Mutations in an antibody Fv directed at a bacterial MoaD/ThiS family protein

The target is FIG038648, a bacterial protein of the MoaD and/or ThiS families, or possibly one domain of it: MPKVKIPTPLRQYTGGESQVDVGGGTAGDALGNLATEYPDLKQHLYTGDGKLRSFVNVYKGDEDIRYLDGPDTEVGEGDELSIIPSIAGGRCL

The starting binder is an antibody Fv with heavy and light variable domains: VH: QVQLVQSGAEVKKPGSSVKVSCKASGYTNTYAFFSWVRQAPGQGLEYLGIIALDDGETNYNEKFKGRVTITADKSTSTAYMELSSLRSEDTAVYYCARSPIGRRPGPNKAPVWGQGTMVTVSS VL: DVVMTQSPLSLPVTLGQPASISCRSSQSVEDSEGNTWLYWFQQRPGQSPRRLIYKVSNRDSGVPDRFSGSGSGTDFTLKISRVEAEDVGVYYCMQGKISTPTFGQGTKLEIK

The site centres on the target's C-terminal tail, Ala88 to Leu93, which lies between the two antibody chains. Heavy CDR-H2 covers the target loop from Arg53 to Phe55, heavy CDR-H3 follows the target from Tyr59 to Tyr67, and light CDR-L1 reaches target Thr8 and Arg91. Binder residues are labelled heavy or light, and numbering is sequential along each chain. Nothing here is measured in an assay; all structures and effects on binding are a model's predictions. Each variant is made from, and compared with, the best design so far, called the working design.

Light Lys97Arg changes a CDR-L3 residue whose backbone hydrogen bonds to target Arg91. The variant ranks about level with the starting design and is set aside. The arginine only grazes target Ile87 and Arg91, and the hydrogen bond disappears, while light Tyr39 gains contact with target Leu93. One long, positive side chain seems to serve as well as the other.

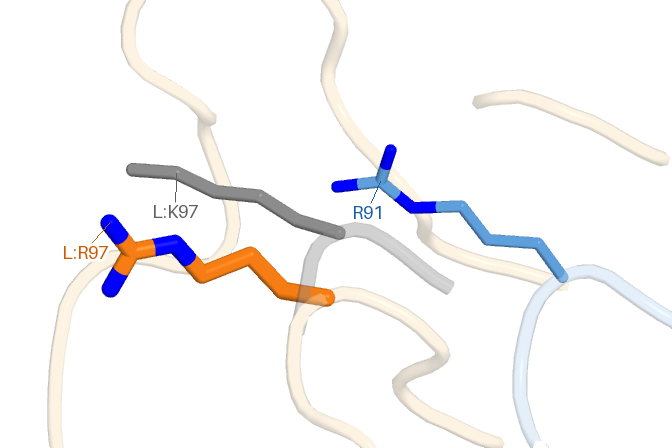
Light Lys97Arg beside target Arg91, with the old side chain in gray, the new one in orange and the target in blue. Only one of the repeated predictions is pictured each time, with dashes for its possible hydrogen bonds; some don't hold up in repeat predictions, and the text doesn't count them.

Light Trp37Asp replaces a CDR-L1 ring that rests against target Arg91 with a small acid. Predicted binding is essentially unchanged, and the tryptophan stays. The aspartate makes no lasting contact, and hydrogen bonds to the backbone of target Cys92 and Leu93 are lost. New packing on those residues, and a salt bridge from heavy Arg104 to target Asp62, may compensate.

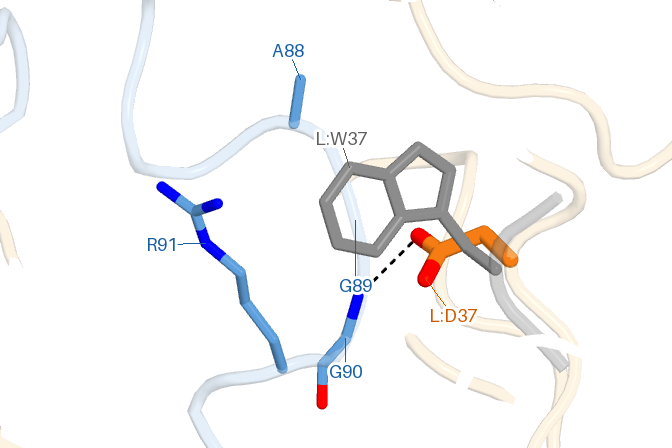
Light Trp37Asp with target Ala88, Gly89, Gly90 and Arg91.

In CDR-H1, heavy Tyr31Pro removes an aromatic side chain that lies against target Arg66. The ranking hardly moves, so the mutation is not kept. Proline touches target Tyr67 instead, and light Tyr39 gains a hydrogen bond to the backbone of target Gly90. A compact residue apparently suffices beside this target helix.

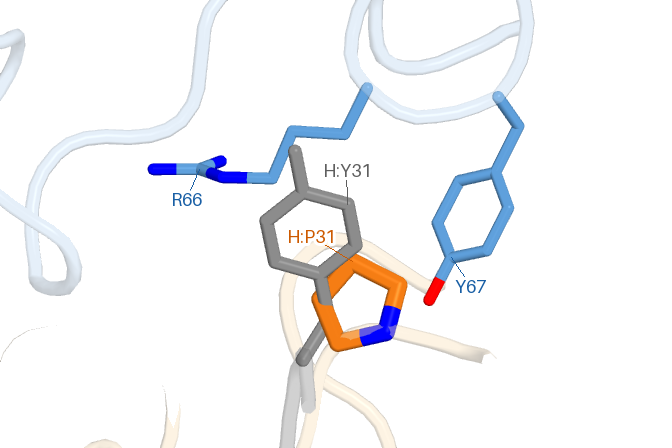
Heavy Tyr31Pro next to target Arg66 and Tyr67.

Heavy Phe33Leu alters a CDR-H1 residue in contact with target Phe55 and Cys92. This variant is predicted to bind about equally well, and phenylalanine is retained. Leucine reaches both of the same partners, which suggests that hydrophobic bulk matters more here than aromaticity.

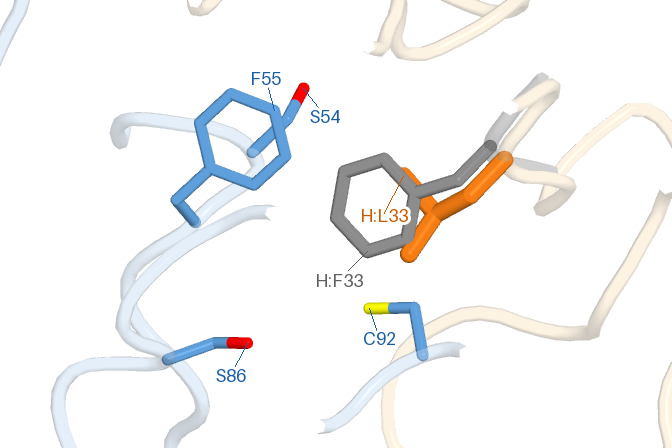
Heavy Phe33Leu among target Ser54, Phe55, Ser86 and Cys92.

Heavy Ser99Lys lengthens a CDR-H3 residue that hydrogen bonds to the backbone of target Cys92. The variant ranks higher and becomes the working design. Lysine lies against target Leu93, and heavy Ser35 takes over the hydrogen bond. Heavy Tyr47 shifts from target Gly89 to Cys92 and heavy Glu57 adds packing against target Arg53, while heavy Phe33 loses target Cys92 and heavy Asn59 loses target Ala88. The long aliphatic stem of lysine probably covers the terminal leucine in a way serine cannot, although the surrounding rearrangement may contribute.

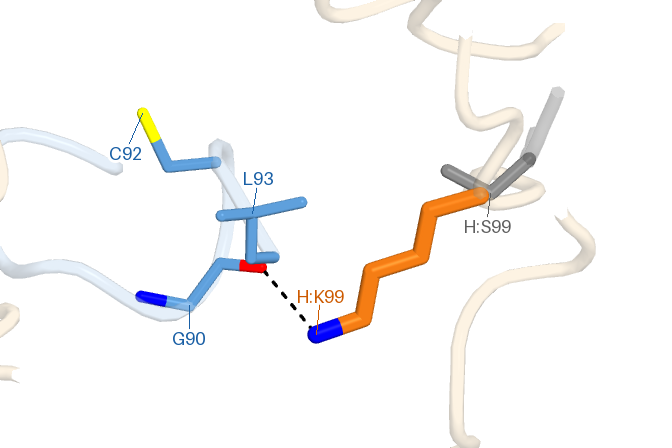
Heavy Ser99Lys with target Gly90, Cys92 and Leu93.

Heavy Thr58Val exchanges a hydroxyl for a methyl group at a CDR-H2 position that only brushes target Phe55. It is predicted to bind worse and is dropped. Valine is just as peripheral, but heavy Arg104 loses a salt bridge to target Asp62, and light Glu33 loses contact with target Thr8. The local contacts do not explain the result; the hydroxyl may support the binder's own structure.

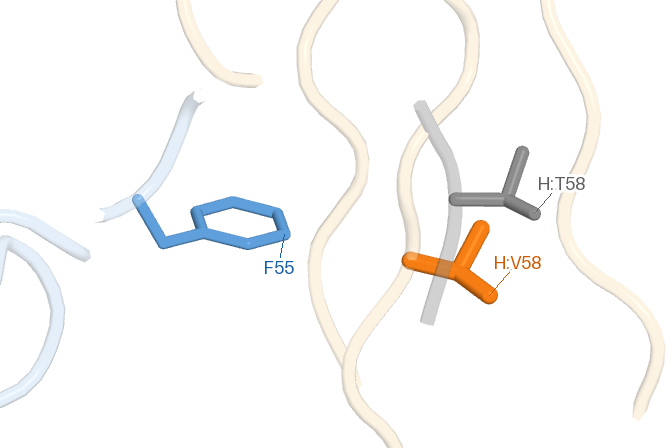
Heavy Thr58Val near target Phe55.

Heavy Ile101Val shortens a CDR-H3 residue that presses on target Arg66 and hydrogen bonds through its backbone to target Tyr67. The variant ranks lower, so isoleucine remains. Valine preserves both interactions, but heavy Tyr31 no longer touches target Tyr67. The extra carbon of isoleucine may help keep the packing around this helix snug.

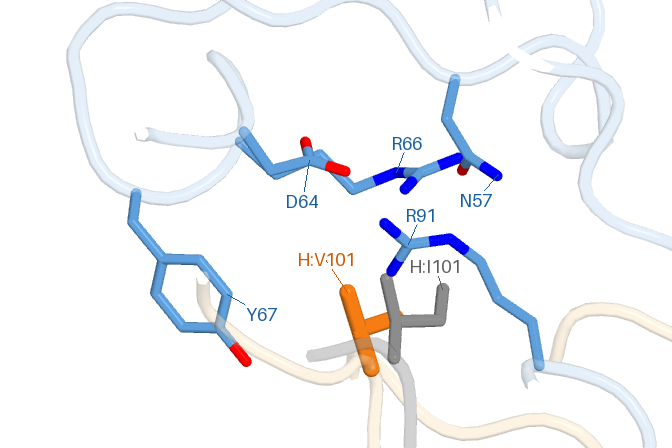
Heavy Ile101Val with target Asn57, Asp64, Arg66, Tyr67 and Arg91.

Heavy Tyr31Trp enlarges a ring that, in the working design, contacts target Arg66 and Tyr67 and hydrogen bonds to the backbone of the former. Predicted binding is far worse, and the mutation is discarded. The complex can no longer be modelled with confidence, so no new contacts can be assigned. Since proline is tolerated here, albeit in the starting design, excess bulk is a likelier cause than the missing hydroxyl.

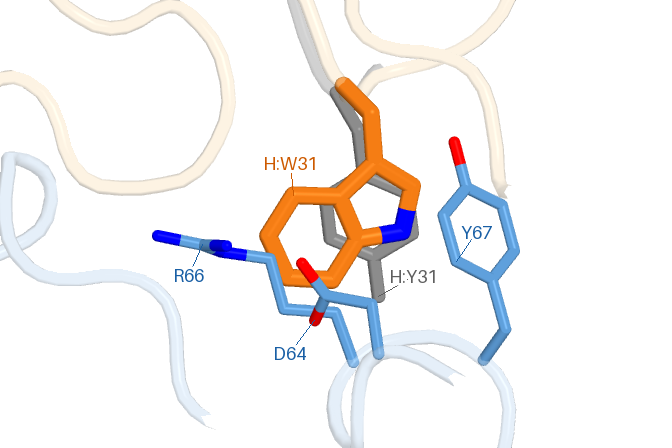
Heavy Tyr31Trp laid onto the earlier design's pose, with target Asp64, Arg66 and Tyr67.

Light Pro101Asn puts a polar amide at a CDR-L3 position that currently rests on target Cys92. The variant ranks far lower and is not carried forward. It has no reliable placement on the target. Proline probably both stiffens the loop and offers the tail a nonpolar surface, and asparagine would do neither well.

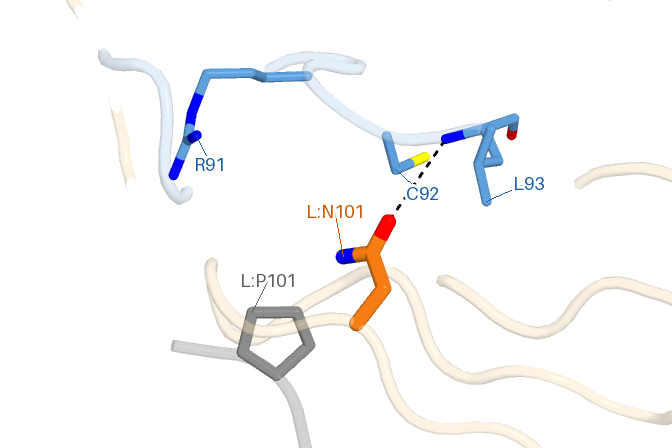
Light Pro101Asn beside target Arg91, Cys92 and Leu93.

Heavy Asp55Leu replaces a CDR-H2 acid that hydrogen bonds to target Ser54 with a hydrophobic residue of similar size. It is predicted to bind better and joins heavy Ser99Lys in the working design. Leucine settles against target Lys51, while heavy Ser35, heavy Tyr47 and light Pro101 give up contacts with target Cys92. Despite its charged tip, a lysine has a hydrocarbon stem, and covering it may be worth more than a hydrogen bond that competes with water.

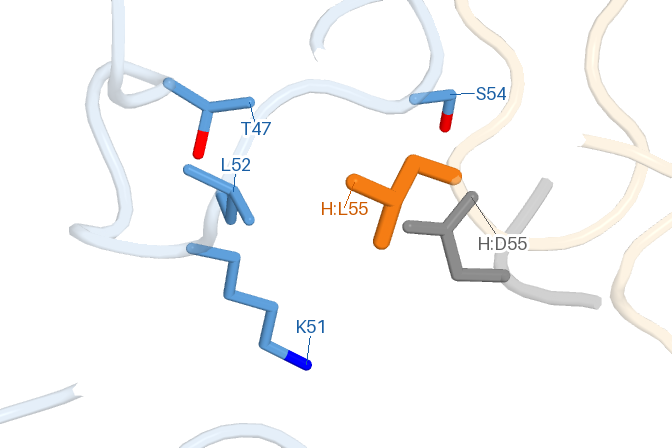
Heavy Asp55Leu with target Thr47, Lys51, Leu52 and Ser54.

Heavy Ile50Arg introduces a long, charged side chain where CDR-H2 meets target Phe55 and Cys92. The variant ranks far lower, and isoleucine is kept. No dependable binding arrangement emerges. A likely reason is that this hydrophobic patch offers arginine neither enough room nor a partner for its charge.

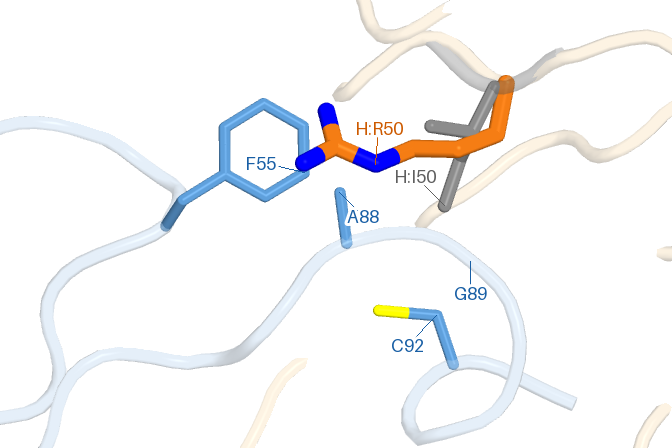
Heavy Ile50Arg superimposed on the earlier design's pose, with target Phe55, Ala88, Gly89 and Cys92.

Heavy Glu57Thr changes a CDR-H2 residue that forms a salt bridge with target Arg53, lies against target Arg53 and Phe55, and hydrogen bonds to the backbone and side chain of target Ser54. The result is predicted to bind far worse and is rejected. Its position on the target is uncertain. Threonine is neutral and presumably too short to sustain this polar network.

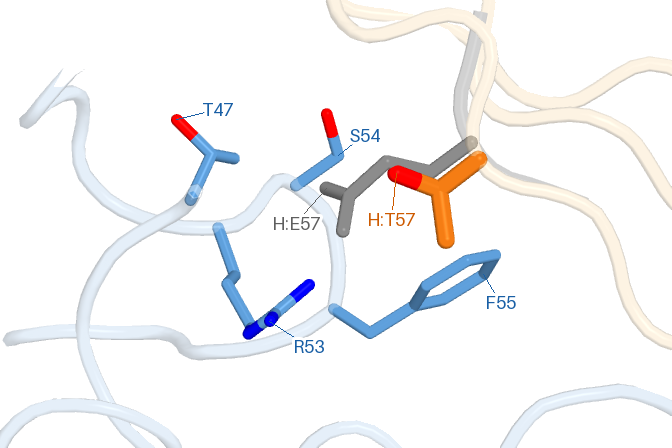
Heavy Glu57Thr laid onto the earlier design's pose, with target Thr47, Arg53, Ser54 and Phe55.

Heavy Ile50Phe places an aromatic ring at the position touching target Phe55 and Cys92. It ranks far lower, leaving the working design unchanged. The ring keeps target Cys92, but neither it nor heavy Phe33 now contacts target Phe55. New tail contacts from heavy Ser35, heavy Tyr47 and light Trp37 evidently do not compensate. Together with the arginine variant, this suggests a space that fits isoleucine and resists larger residues, even hydrophobic ones.

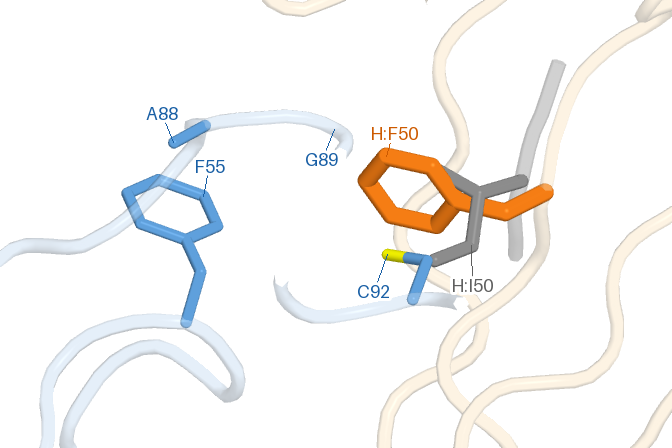
Heavy Ile50Phe among target Phe55, Ala88, Gly89 and Cys92.

Heavy Gly102Pro alters a CDR-H3 residue in only glancing contact with target Asn57, Tyr59, Asp64, Arg66 and Tyr67. The variant ranks higher, and the mutation enters the working design. The proline backbone forms a hydrogen bond to target Asn57, necessarily through its carbonyl because proline has no amide hydrogen. Restricting a flexible glycine position probably holds the loop in a shape suited to this target strand.

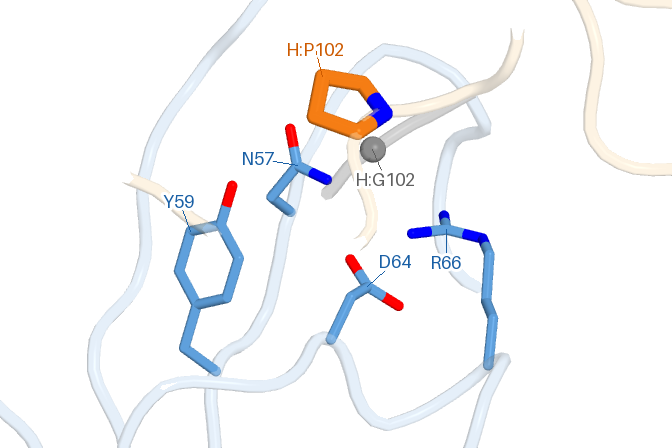
Heavy Gly102Pro with target Asn57, Tyr59, Asp64 and Arg66.

Heavy Asn29Arg adds a positive charge at a CDR-H1 position with no persistent target contact. Predicted binding is worse, so asparagine stays. Arginine does not engage the target either. Heavy Asp54 gains a salt bridge to target Arg66, but the hydrogen bonds from heavy Pro102 to target Asn57 and from light Glu33 to target Thr8 are lost. The effect appears indirect, perhaps a shift in how the loops sit.

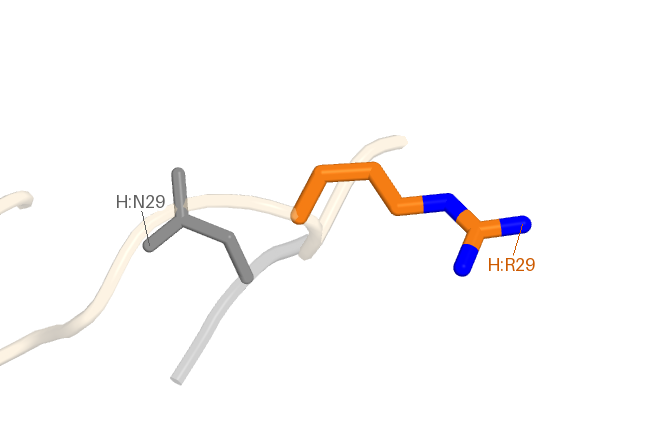
Heavy Asn29Arg, with the old binder laid onto the new pose and no target residue close enough to draw.

Heavy Ala52Val adds two methyl groups to a CDR-H2 residue that sits against target Phe55. The variant ranks far lower and is not kept. Valine touches target Ser54 as well as Phe55, and heavy Asp54 again pairs with target Arg66. However, heavy Leu55 leaves target Lys51, and the hydrogen bonds to target Asn57 and Thr8 again disappear. The branched side chain may act as a wedge, gaining local contact while displacing other parts of the interface.

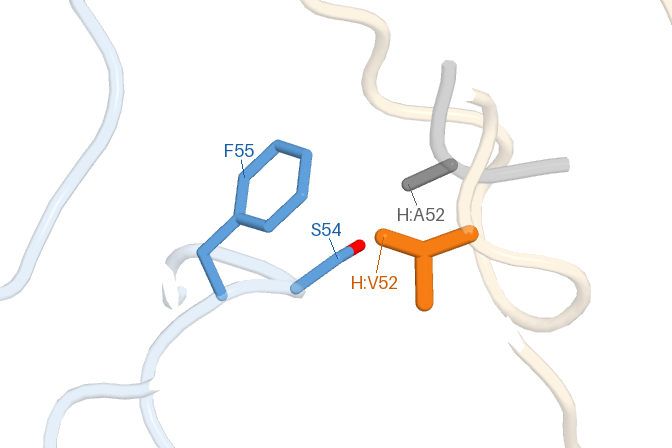
Heavy Ala52Val next to target Ser54 and Phe55.

Heavy Pro105Leu replaces a CDR-H3 proline that lies against target Tyr59 and Asp62. The two designs rank about the same, and proline is retained. Leucine keeps both contacts and adds a hydrogen bond between its backbone and that of target Asp62. The new bond may simply offset the loss of rigidity.

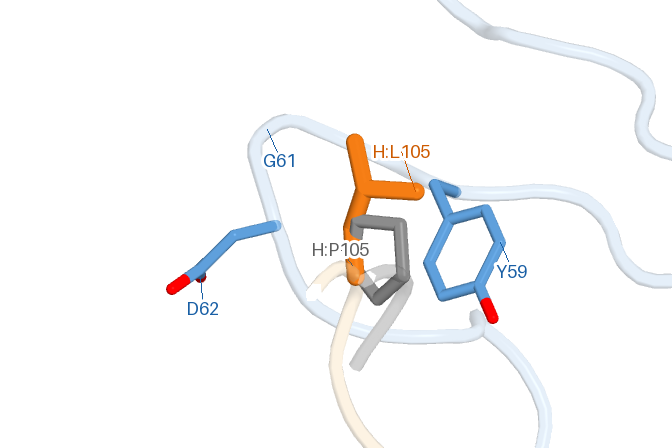
Heavy Pro105Leu with target Tyr59, Gly61 and Asp62.

The best design overall carries heavy Ser99Lys, Asp55Leu and Gly102Pro. It is predicted to bind far better than the starting design, and its interface is modelled with confidence.

Its sequence is: VH: QVQLVQSGAEVKKPGSSVKVSCKASGYTNTYAFFSWVRQAPGQGLEYLGIIALDLGETNYNEKFKGRVTITADKSTSTAYMELSSLRSEDTAVYYCARKPIPRRPGPNKAPVWGQGTMVTVSS VL: DVVMTQSPLSLPVTLGQPASISCRSSQSVEDSEGNTWLYWFQQRPGQSPRRLIYKVSNRDSGVPDRFSGSGSGTDFTLKISRVEAEDVGVYYCMQGKISTPTFGQGTKLEIK

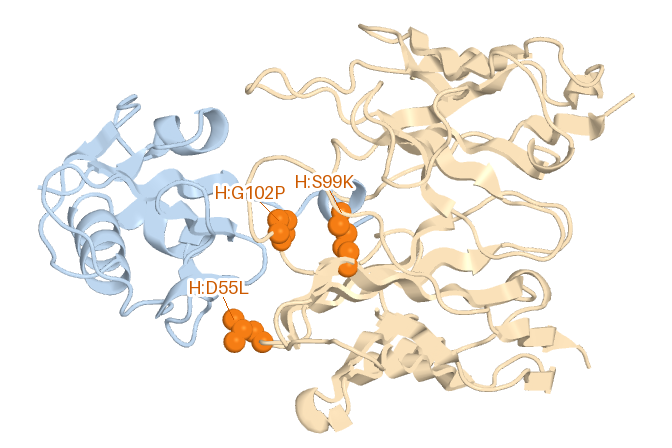
The final complex, with the target in pale blue, the binder in pale orange and the side chains that differ from the start as orange spheres.

Around target Lys51 to Phe55, the predictions favor a closely fitted CDR-H2. This means a medium aliphatic residue at heavy Ile50, a small one at heavy Ala52, a hydrophobic one at heavy Leu55, and a long acid at heavy Glu57 to reach target Arg53 and Ser54. Along target Asn57 to Tyr67, they favor the full bulk of heavy Ile101 followed by a rigid heavy Pro102. Heavy Arg103 and Arg104 complement the acidic target loop at Asp62 and Glu63, and light Asp31 pairs with target Arg91, although no variant tests these salt bridges directly. At the target's tail, the preferred residues are a long heavy Lys99, which in the final model contacts target Cys92 and Leu93 and hydrogen bonds to the backbone of target Arg91, and a compact light Pro101.

Light positions 37 and 97 and heavy positions 33 and 105 tolerate the replacements tried, as heavy position 31 tolerates proline. The predictions disfavor extra bulk at heavy positions 31, 50 and 52, shorter residues at heavy positions 57 and 101, and asparagine in place of light Pro101. They also favor keeping heavy Asn29 and Thr58, which appear to matter despite having little or no contact with the target.